Nanobody variants against a Eubacterium rectale domain of unknown function

The target is a domain of unknown function (DUF) from E. rectale: MGTENLKRHIYDTVKEWQMKIGSLDESIGLYYPAESLKSLLGLEQSATRRQLDGALEKFCREVYPQLGETAFSCQGERYCIEIPEKGCAYIAEEIPEPEFLKNFLSAISDGEHSLERVRRCFSDFADKYGESYREEDREAEGMGCVFCFENDDFEPYVYCVESDEFGLTYHRFTREDYEELSR

The starting binder is a 123-residue nanobody: EVQLVESGGGVVQPGGSLRLSCAASGFTFIGYLMYWYRQAAGIERELIASIDFRGRTDYVDSVKGRFTISRDNSENTMYLQMNSLRAEDTGLYYCTAKPVSNLPPGEPFYTYWGQGTLVTVSS

The two are predicted to dock like this:
């Protein structure tokens, strides 16, 4: 019950990474602050380390059929969850590529490094599905140009696109995380 | 705990070479864009080189052809090979890591910085 959010986050992260660099043939360690894991596992922030470790052990057992032998370790204030090769292969083969993310990654990786390509990506996708999007210049706040669809159920991520001397980079956040950061 | 630790700086004559290293820990190294910045006394930090998750590199004109950035994802380490060093290359060299993927709830949205390693090119 409390493990679905962490599983979804792991799948989304590994899938996005695979879409950017191709399939992963090695294990990967994903790092999380303890507070983030408590949130993703549905624990109170007052939960003890023992309670968090117990929830993680349950998580590792629950995902074993798909991800194989996952493991975790704690290094200072941060946890690392190790996803073995079997788990990475499962995600590559069985978890579908999100349609919008595929279009977005194509738009941002173009050699033209153009926000106009990004805008077109959002507008074309919105038109295709009868949705709307917004964009906001948040450069002064260090968040670049911020894009999202108005309908969270359609596409829940907010995309912050930044430019530097070498091109465009991006970060994406759930709506909840973005609102926390932008208060 | 996220750490970026630079090493390999030192004193070298013009025309000489140095190799800087940046050892990383506490984050998913392969998922980050890695950069080298440098800062001469009294000047703003400048971005000089970048390397992405596939190993694609970019350089500013002042170092192109002389400096080579690389990364070893199995060692969680980035390098900067600096050849044909000039007096104007003197400065404090920083490695940085910028997240470019889905972040956990509550993970800070900012670039991580090392403490820097000093390069002095004395004529």
């Amino acid at each position: 019950m409390g493990t679905e959010n962490l599983k979804r986050h792991i799948y989304d992260t590994v899938k996005e990474w695979q879409m950017k660099i191709g399939s992963l043939d090695e294990s990967i360690g994903l790092y999380y602050p303890a507070e983030s894991l408590k949130s993703l596992l549905g624990l109170e922030q007052s939960a003890t380390r023992r309670q968090l470790d117990g929830a993680l052990e349950k998580f590792c057992r629950e995902v074993y059929p798909q991800l194989g032998e996952t493991a975790f370790s704690c290094q200072g204030e941060r946890y690392c969850i190790e996803i073995p090769e079997k788990g990475c292969a499962y995600i590559a083969e069985e978890i579908p590529e999100p349609e919008f993310l595929k279009n977005f990654l194509s738009a941002i990786s173009d050699g033209e490094h153009s926000l106009e390509r990004v805008r077109r990506c959002f507008s074309d996708f919105a038109d295709k599905y009868g949705e709307s999007y917004r964009e906001e210049d948040r450069e002064a706040e260090g968040m670049g140009c911020v894009f999202c669809f108005e309908n969270d159920d359609f596409e829940p991520y907010v995309y912050c696109v930044e430019s530097d001397e070498f091109g465009l980079t991006y970060h994406r956040f759930t709506r909840e995380d973005y609102e926390e950061l932008s208060r | 705990e996220v750490q970026l630790v630079e090493s390999g700086g030192g004193v070298v004559q013009p025309g000489g070479s140095l190799r800087l290293s940046c050892a990383a820990s506490g984050f998913t190294f392969i998922g980050y864009l890695m950069y080298w910045y440098r800062q001469a006394a009294g000047i703003e930090r400048e971005l000089i080189a970048s390397i992405d998750f596939r190993g694609r590199t970019d350089y500013v004109d002042s170092v192109k052809g002389r400096f080579t950035i690389s990364r070893d994802n199995s060692e969680n380490t980035m390098y900067l090979q600096m050849n044909s060093l000039r007096a104007e290359d003197t400065g404090l060299y920083y490695c940085t890591a910028k997240p470019v993927s889905n972040l956990p709830p509550g993970e800070p949205f900012y670039t991580y910085w090392g403490q820097g390693t000093l390069v002095t090119v004395s004529s």

The site combines target helices carrying H9, K20 and I21, strands around Y32, R78 and T169 to F173, and loops bearing E26 and F166. All three binder CDRs reach it, along with part of the framework. Numbering is sequential along each chain and follows no antibody scheme.

All structures and binding effects here are computed predictions, not experimental measurements. Each mutant is made from the running best and compared with it, and an edit is carried forward only if it ranks higher.

Problem: How does L33D, which puts an acid in CDR1, compare with the start?

Solution: It ranks far lower. Binder L33 rests against target T169, whereas the mutant cannot be placed reliably on the target. With no new contacts to inspect, a plausible inference is that partly burying a charge here is costly.

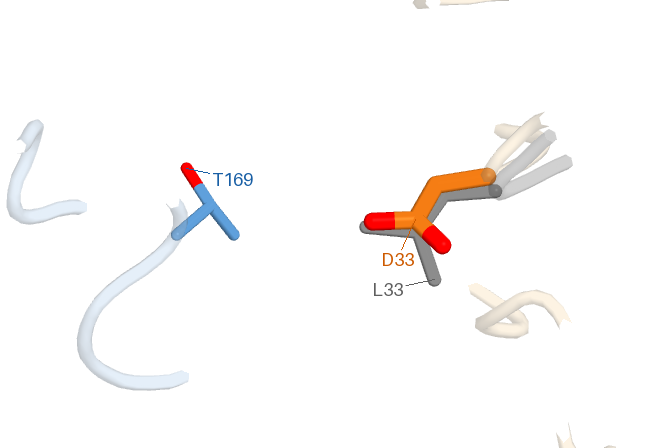
L33D beside target T169, with the old side chain gray, the new one orange and target residues blue. Each close-up shows one of several predicted models, with close polar atoms joined by dashes; only those that persist from model to model count as bonds in the text.

Problem: What follows from Y59L, which trades a CDR2 aromatic ring for a smaller aliphatic group?

Solution: The ranking is about the same. Tyrosine and leucine each only graze target F166, so the interface probably depends little on this side chain.

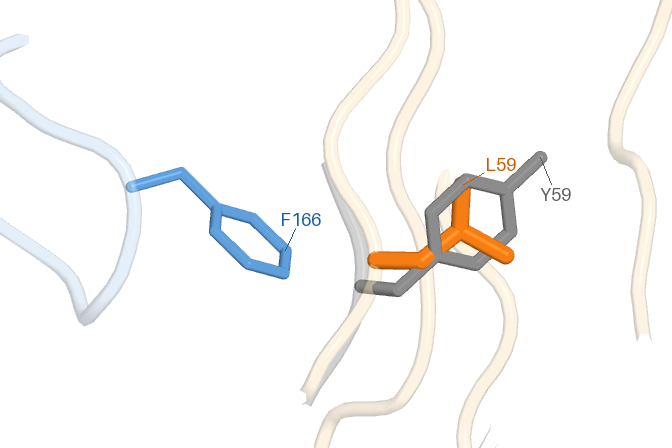
Binder edit Y59L with target F166.

Problem: Where does L33I, a swap between isomers in CDR1, place the design?

Solution: It stays roughly level, and L33 is retained. Isoleucine merely brushes target T169, where leucine packs, while the binder's V100 backbone gains a hydrogen bond to target Y170. Taken with L33D, this suggests that nonpolar character matters more here than exact shape.

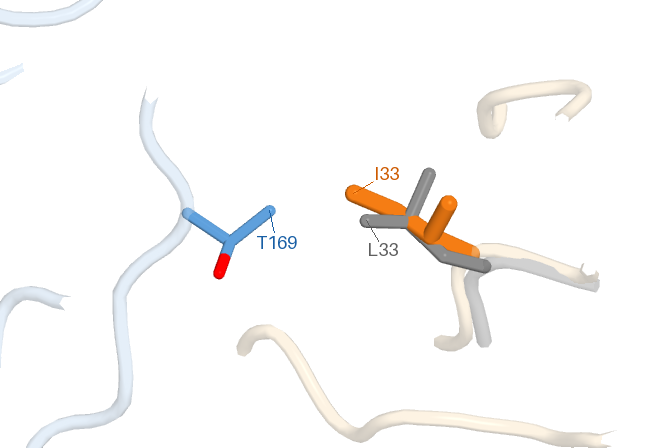
Binder edit L33I with target T169.

Problem: P104G removes a proline ring from CDR3. What is the effect?

Solution: The mutant ranks lower. Proline lies against target H9, Y32 and P33, but glycine only skims target S36 and D177. Binder N102 also loses its contacts with target E16 and Y157. New packing by binder P105 and F109 does not appear to offset the missing ring and a presumably looser loop.

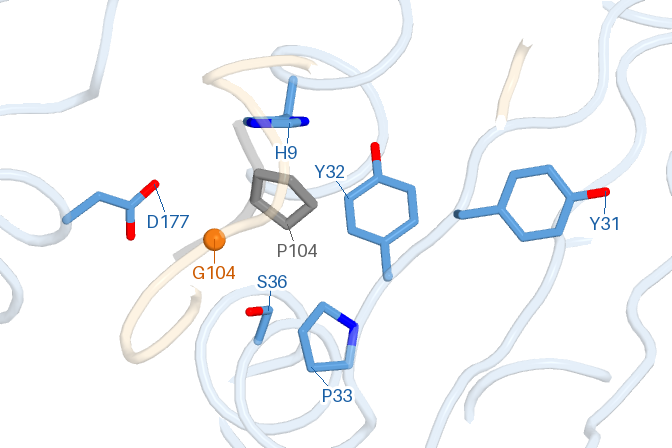
P104G among target H9, Y32, P33, S36 and D177.

Problem: How does P104Q, with a long polar side chain at the same position, fare?

Solution: This design ranks far lower. Proline's packing against target H9, Y32 and P33 gives way to a complex too uncertain to interpret. Glutamine probably supplies neither the compact shape nor the backbone restraint of the ring.

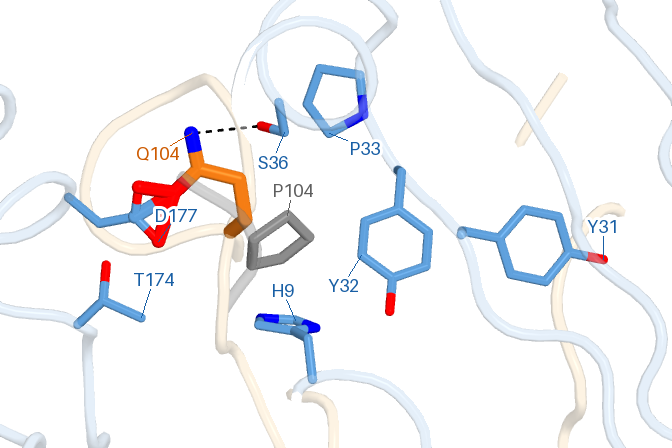
P104Q with target H9, Y31, Y32, P33 and S36.

Problem: What happens when G26D gives a CDR1 glycine an acidic side chain?

Solution: The result is a far lower rank. The G26 backbone hydrogen-bonds to target R78, and the mutant has no dependable bound arrangement. Although aspartate can pair with arginine, this position may need glycine's small size or unusual backbone angles.

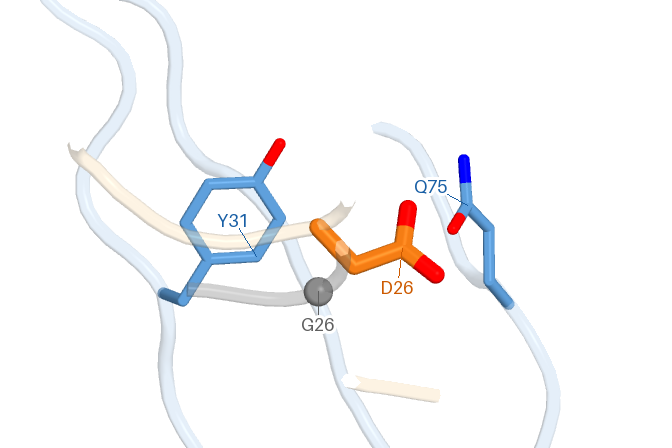
G26D near target Y31 and Q75.

Problem: K98L removes a positive charge at the base of CDR3. How does it compare?

Solution: Its rank is essentially unchanged, so lysine stays. K98 forms a salt bridge with target E162 and both packs against and hydrogen-bonds to target T169. Leucine instead lies against target T169 and H171, which may compensate for the lost polar contacts in this background.

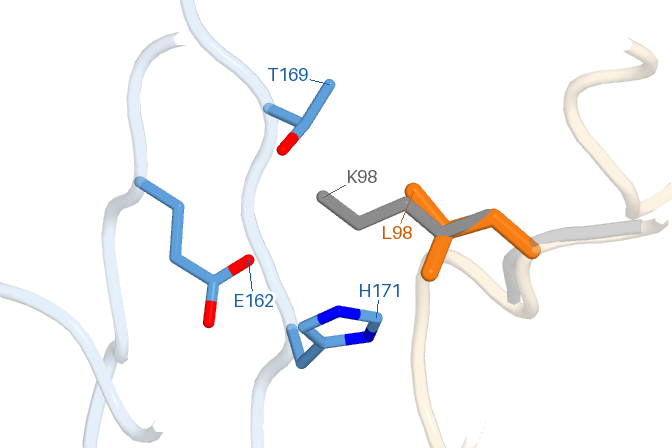
K98L with target E162, T169 and H171.

Problem: What does N102H, an amide-to-imidazole change in CDR3, do?

Solution: It ranks about level with the start. Histidine keeps the packing against target H9 and Y157 and the backbone hydrogen bond to target E16. It gives up the hydrogen bond to Y157 and adds contact with target R172, apparently an even trade.

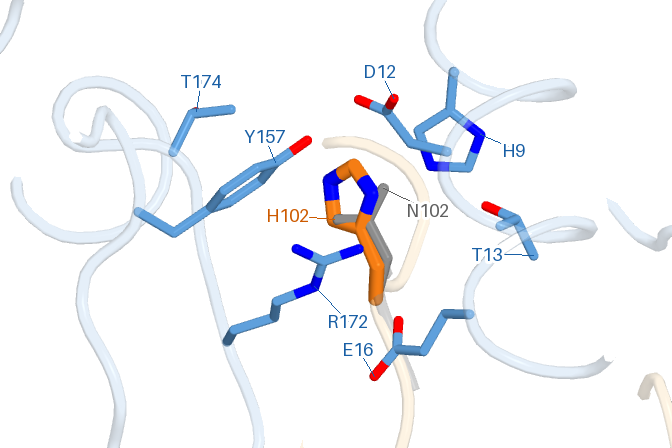
N102H among target H9, E16, Y157 and R172.

Problem: F53Y adds a hydroxyl to a CDR2 ring. Where does this mutant land?

Solution: It ranks higher and becomes the running best. Phenylalanine contacts target K20 and I21, while tyrosine packs against K20 alone. Elsewhere, hydrogen bonds appear from the binder's V100 backbone to target Y170 and from binder N102 to target H9. A polar ring tip may suit the lysine's surroundings, but the local contacts do not clearly explain the gain.

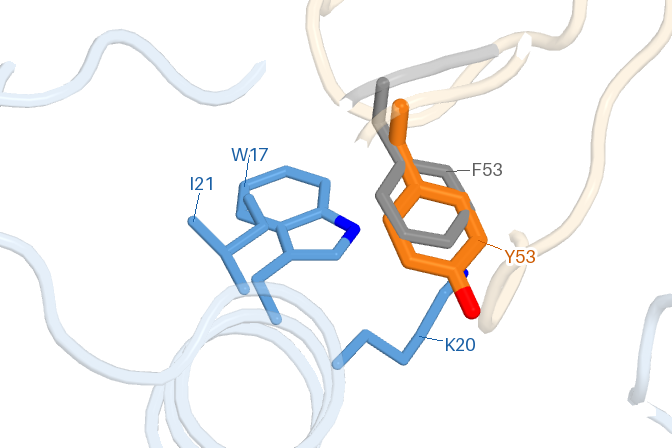
F53Y beside target W17, K20 and I21.

Problem: With Y53 now in the binder, how does K98L fare?

Solution: Here it ranks lower. Leucine again replaces the polar links to target E162 and T169 with packing against T169 and H171. This time, binder V2, T28 and I30 also lose contacts with target R78, Y31 and W17, respectively. These wider losses may explain why the same edit carries a cost in this background.

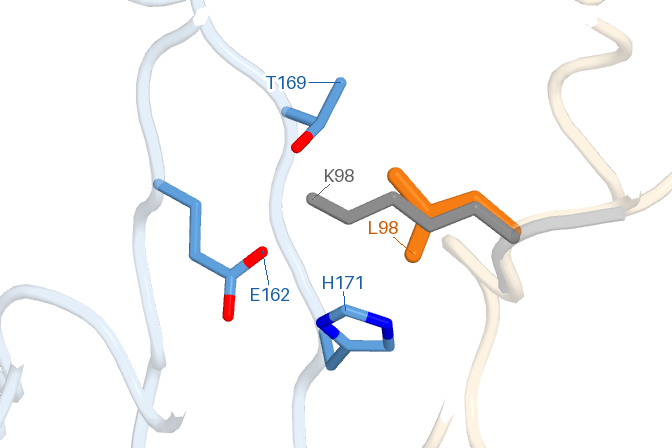
K98L shown with target residues E162, T169 and H171.

Problem: What comes of enlarging a CDR1 aromatic with F27W?

Solution: The design ranks lower than the running best. Either ring makes only glancing contact with target Y31 and R78. In CDR3, however, binder N102 loses its hydrogen bond to target H9, and binder L103 its backbone pairing with target R172. The added bulk may act indirectly, by shifting the loops.

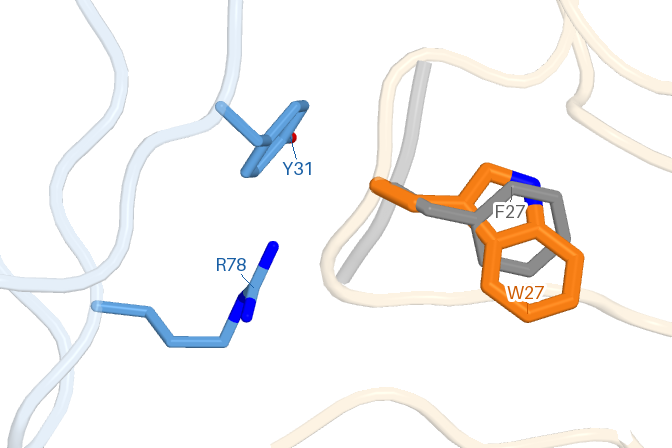
F27W near target Y31 and R78.

Problem: P104M places a flexible nonpolar side chain in CDR3. How does it rank?

Solution: It ranks far lower. Proline sits against target H9 and Y32 in the running best, and no trustworthy placement emerges with methionine. Since glycine and glutamine also rank lower, proline's shape and rigidity seem to matter more than hydrophobicity alone.

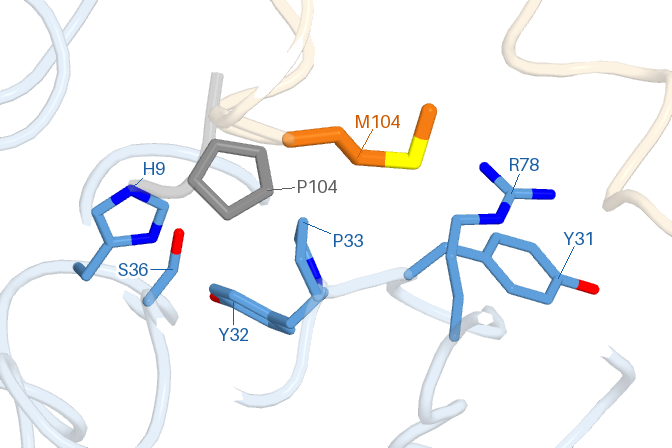
P104M with target H9, Y32, P33 and S36.

Problem: How does I30L, which moves a side-chain branch in CDR1, affect the design?

Solution: The ranking hardly moves, and the edit is not kept. Isoleucine touches target W17, I21 and I28. Leucine retains only I21, which binder R54 now also contacts. Close filling of this nonpolar patch by position 30 seems dispensable.

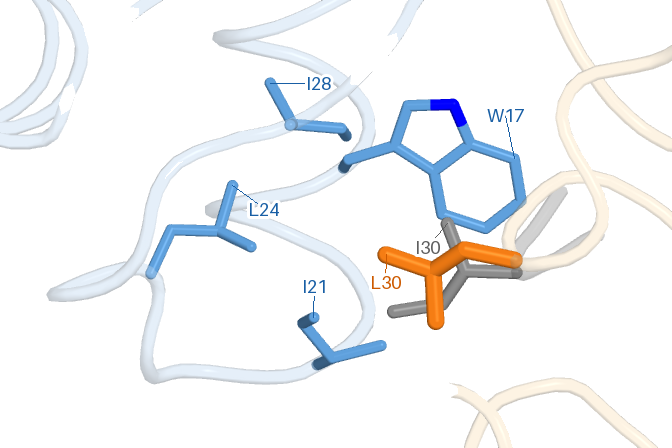
I30L among target W17, I21, L24 and I28.

Problem: What about I30R, which puts a long, positively charged side chain there?

Solution: This mutant ranks higher, so I30R joins F53Y in the running best. Arginine exchanges the packing against target W17, I21 and I28 for a salt bridge with target E26. Binder L47 gains contact with target D164, while binder T28, R54 and N102 shed some interactions. The charge pair at the edge of the patch plausibly outweighs those losses.

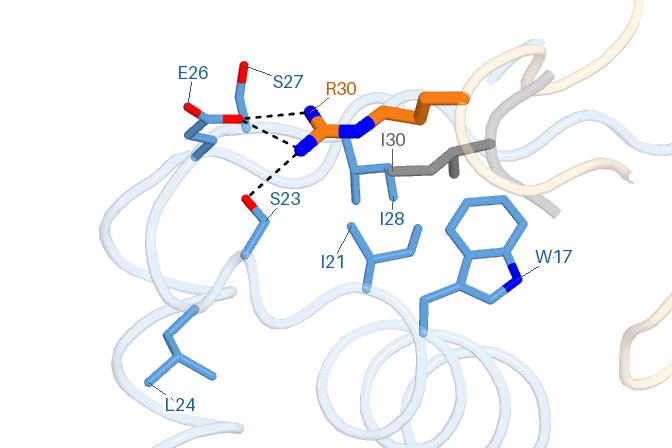
I30R with target W17, I21, E26 and I28.

Problem: N102L replaces a CDR3 amide with a hydrocarbon of similar size. What results?

Solution: The design ranks higher, and the edit is kept. Leucine preserves the packing against target H9, Y157 and R172 and the backbone bond to target E16, but lacks asparagine's hydrogen bonds to target T13 and Y157. Binder P104 gains packing with target P33 and the binder's G106 backbone bonds to target D177, while binder R54 loses a bond to the backbone of target M19. Given histidine's level result in an earlier background, this pocket may reward nonpolar fit more than side-chain hydrogen bonding.

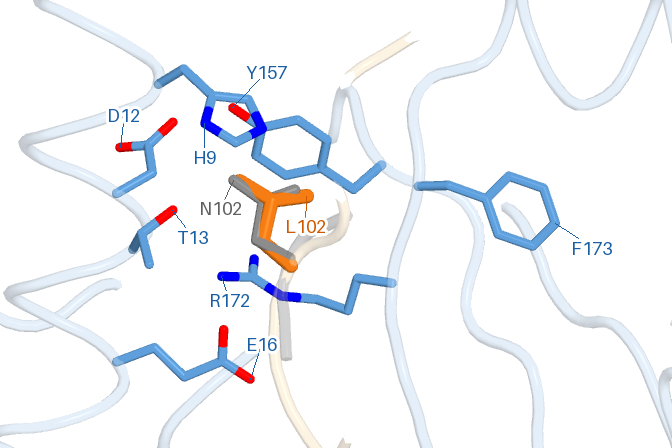
N102L among target H9, T13, E16, Y157 and R172.

The best design overall is F53Y/I30R/N102L, which ranks far higher than the start and has a confidently predicted interface. Its sequence is: EVQLVESGGGVVQPGGSLRLSCAASGFTFRGYLMYWYRQAAGIERELIASIDYRGRTDYVDSVKGRFTISRDNSENTMYLQMNSLRAEDTGLYYCTAKPVSLLPPGEPFYTYWGQGTLVTVSS

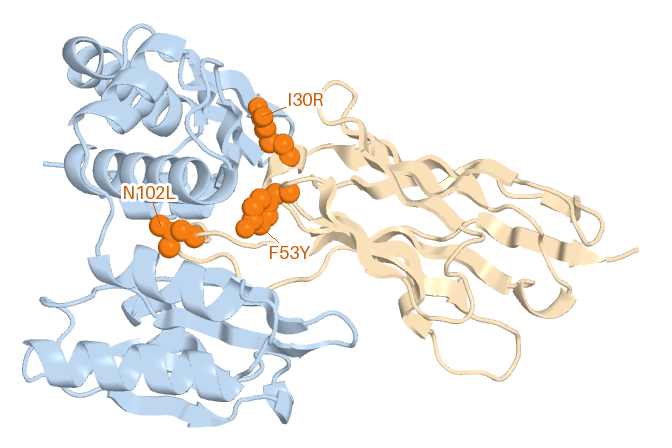
The final complex, with the target pale blue, the binder pale orange and side chains that differ from the start as orange spheres.

Against this target, the predictions favor a binder whose CDR3 carries much of the interface. That means proline at 104 against target Y32 and P33, leucine at 102 among target H9, Y157 and R172, and lysine at 98 opposite target E162, though the lysine's value depends on background. In the other binder loops, they favor glycine at 26, arginine at 30 to reach target E26, an aliphatic residue at 33 beside target T169, and tyrosine at 53 against target K20 and I21. Binder L47, S50, D58 and V60 surround target F166, and binder E107 pairs with target R78, although no mutant tests these positions.

For predicted binding, the changes to avoid are replacing binder P104, placing aspartate at 26 or 33, and enlarging F27 to tryptophan.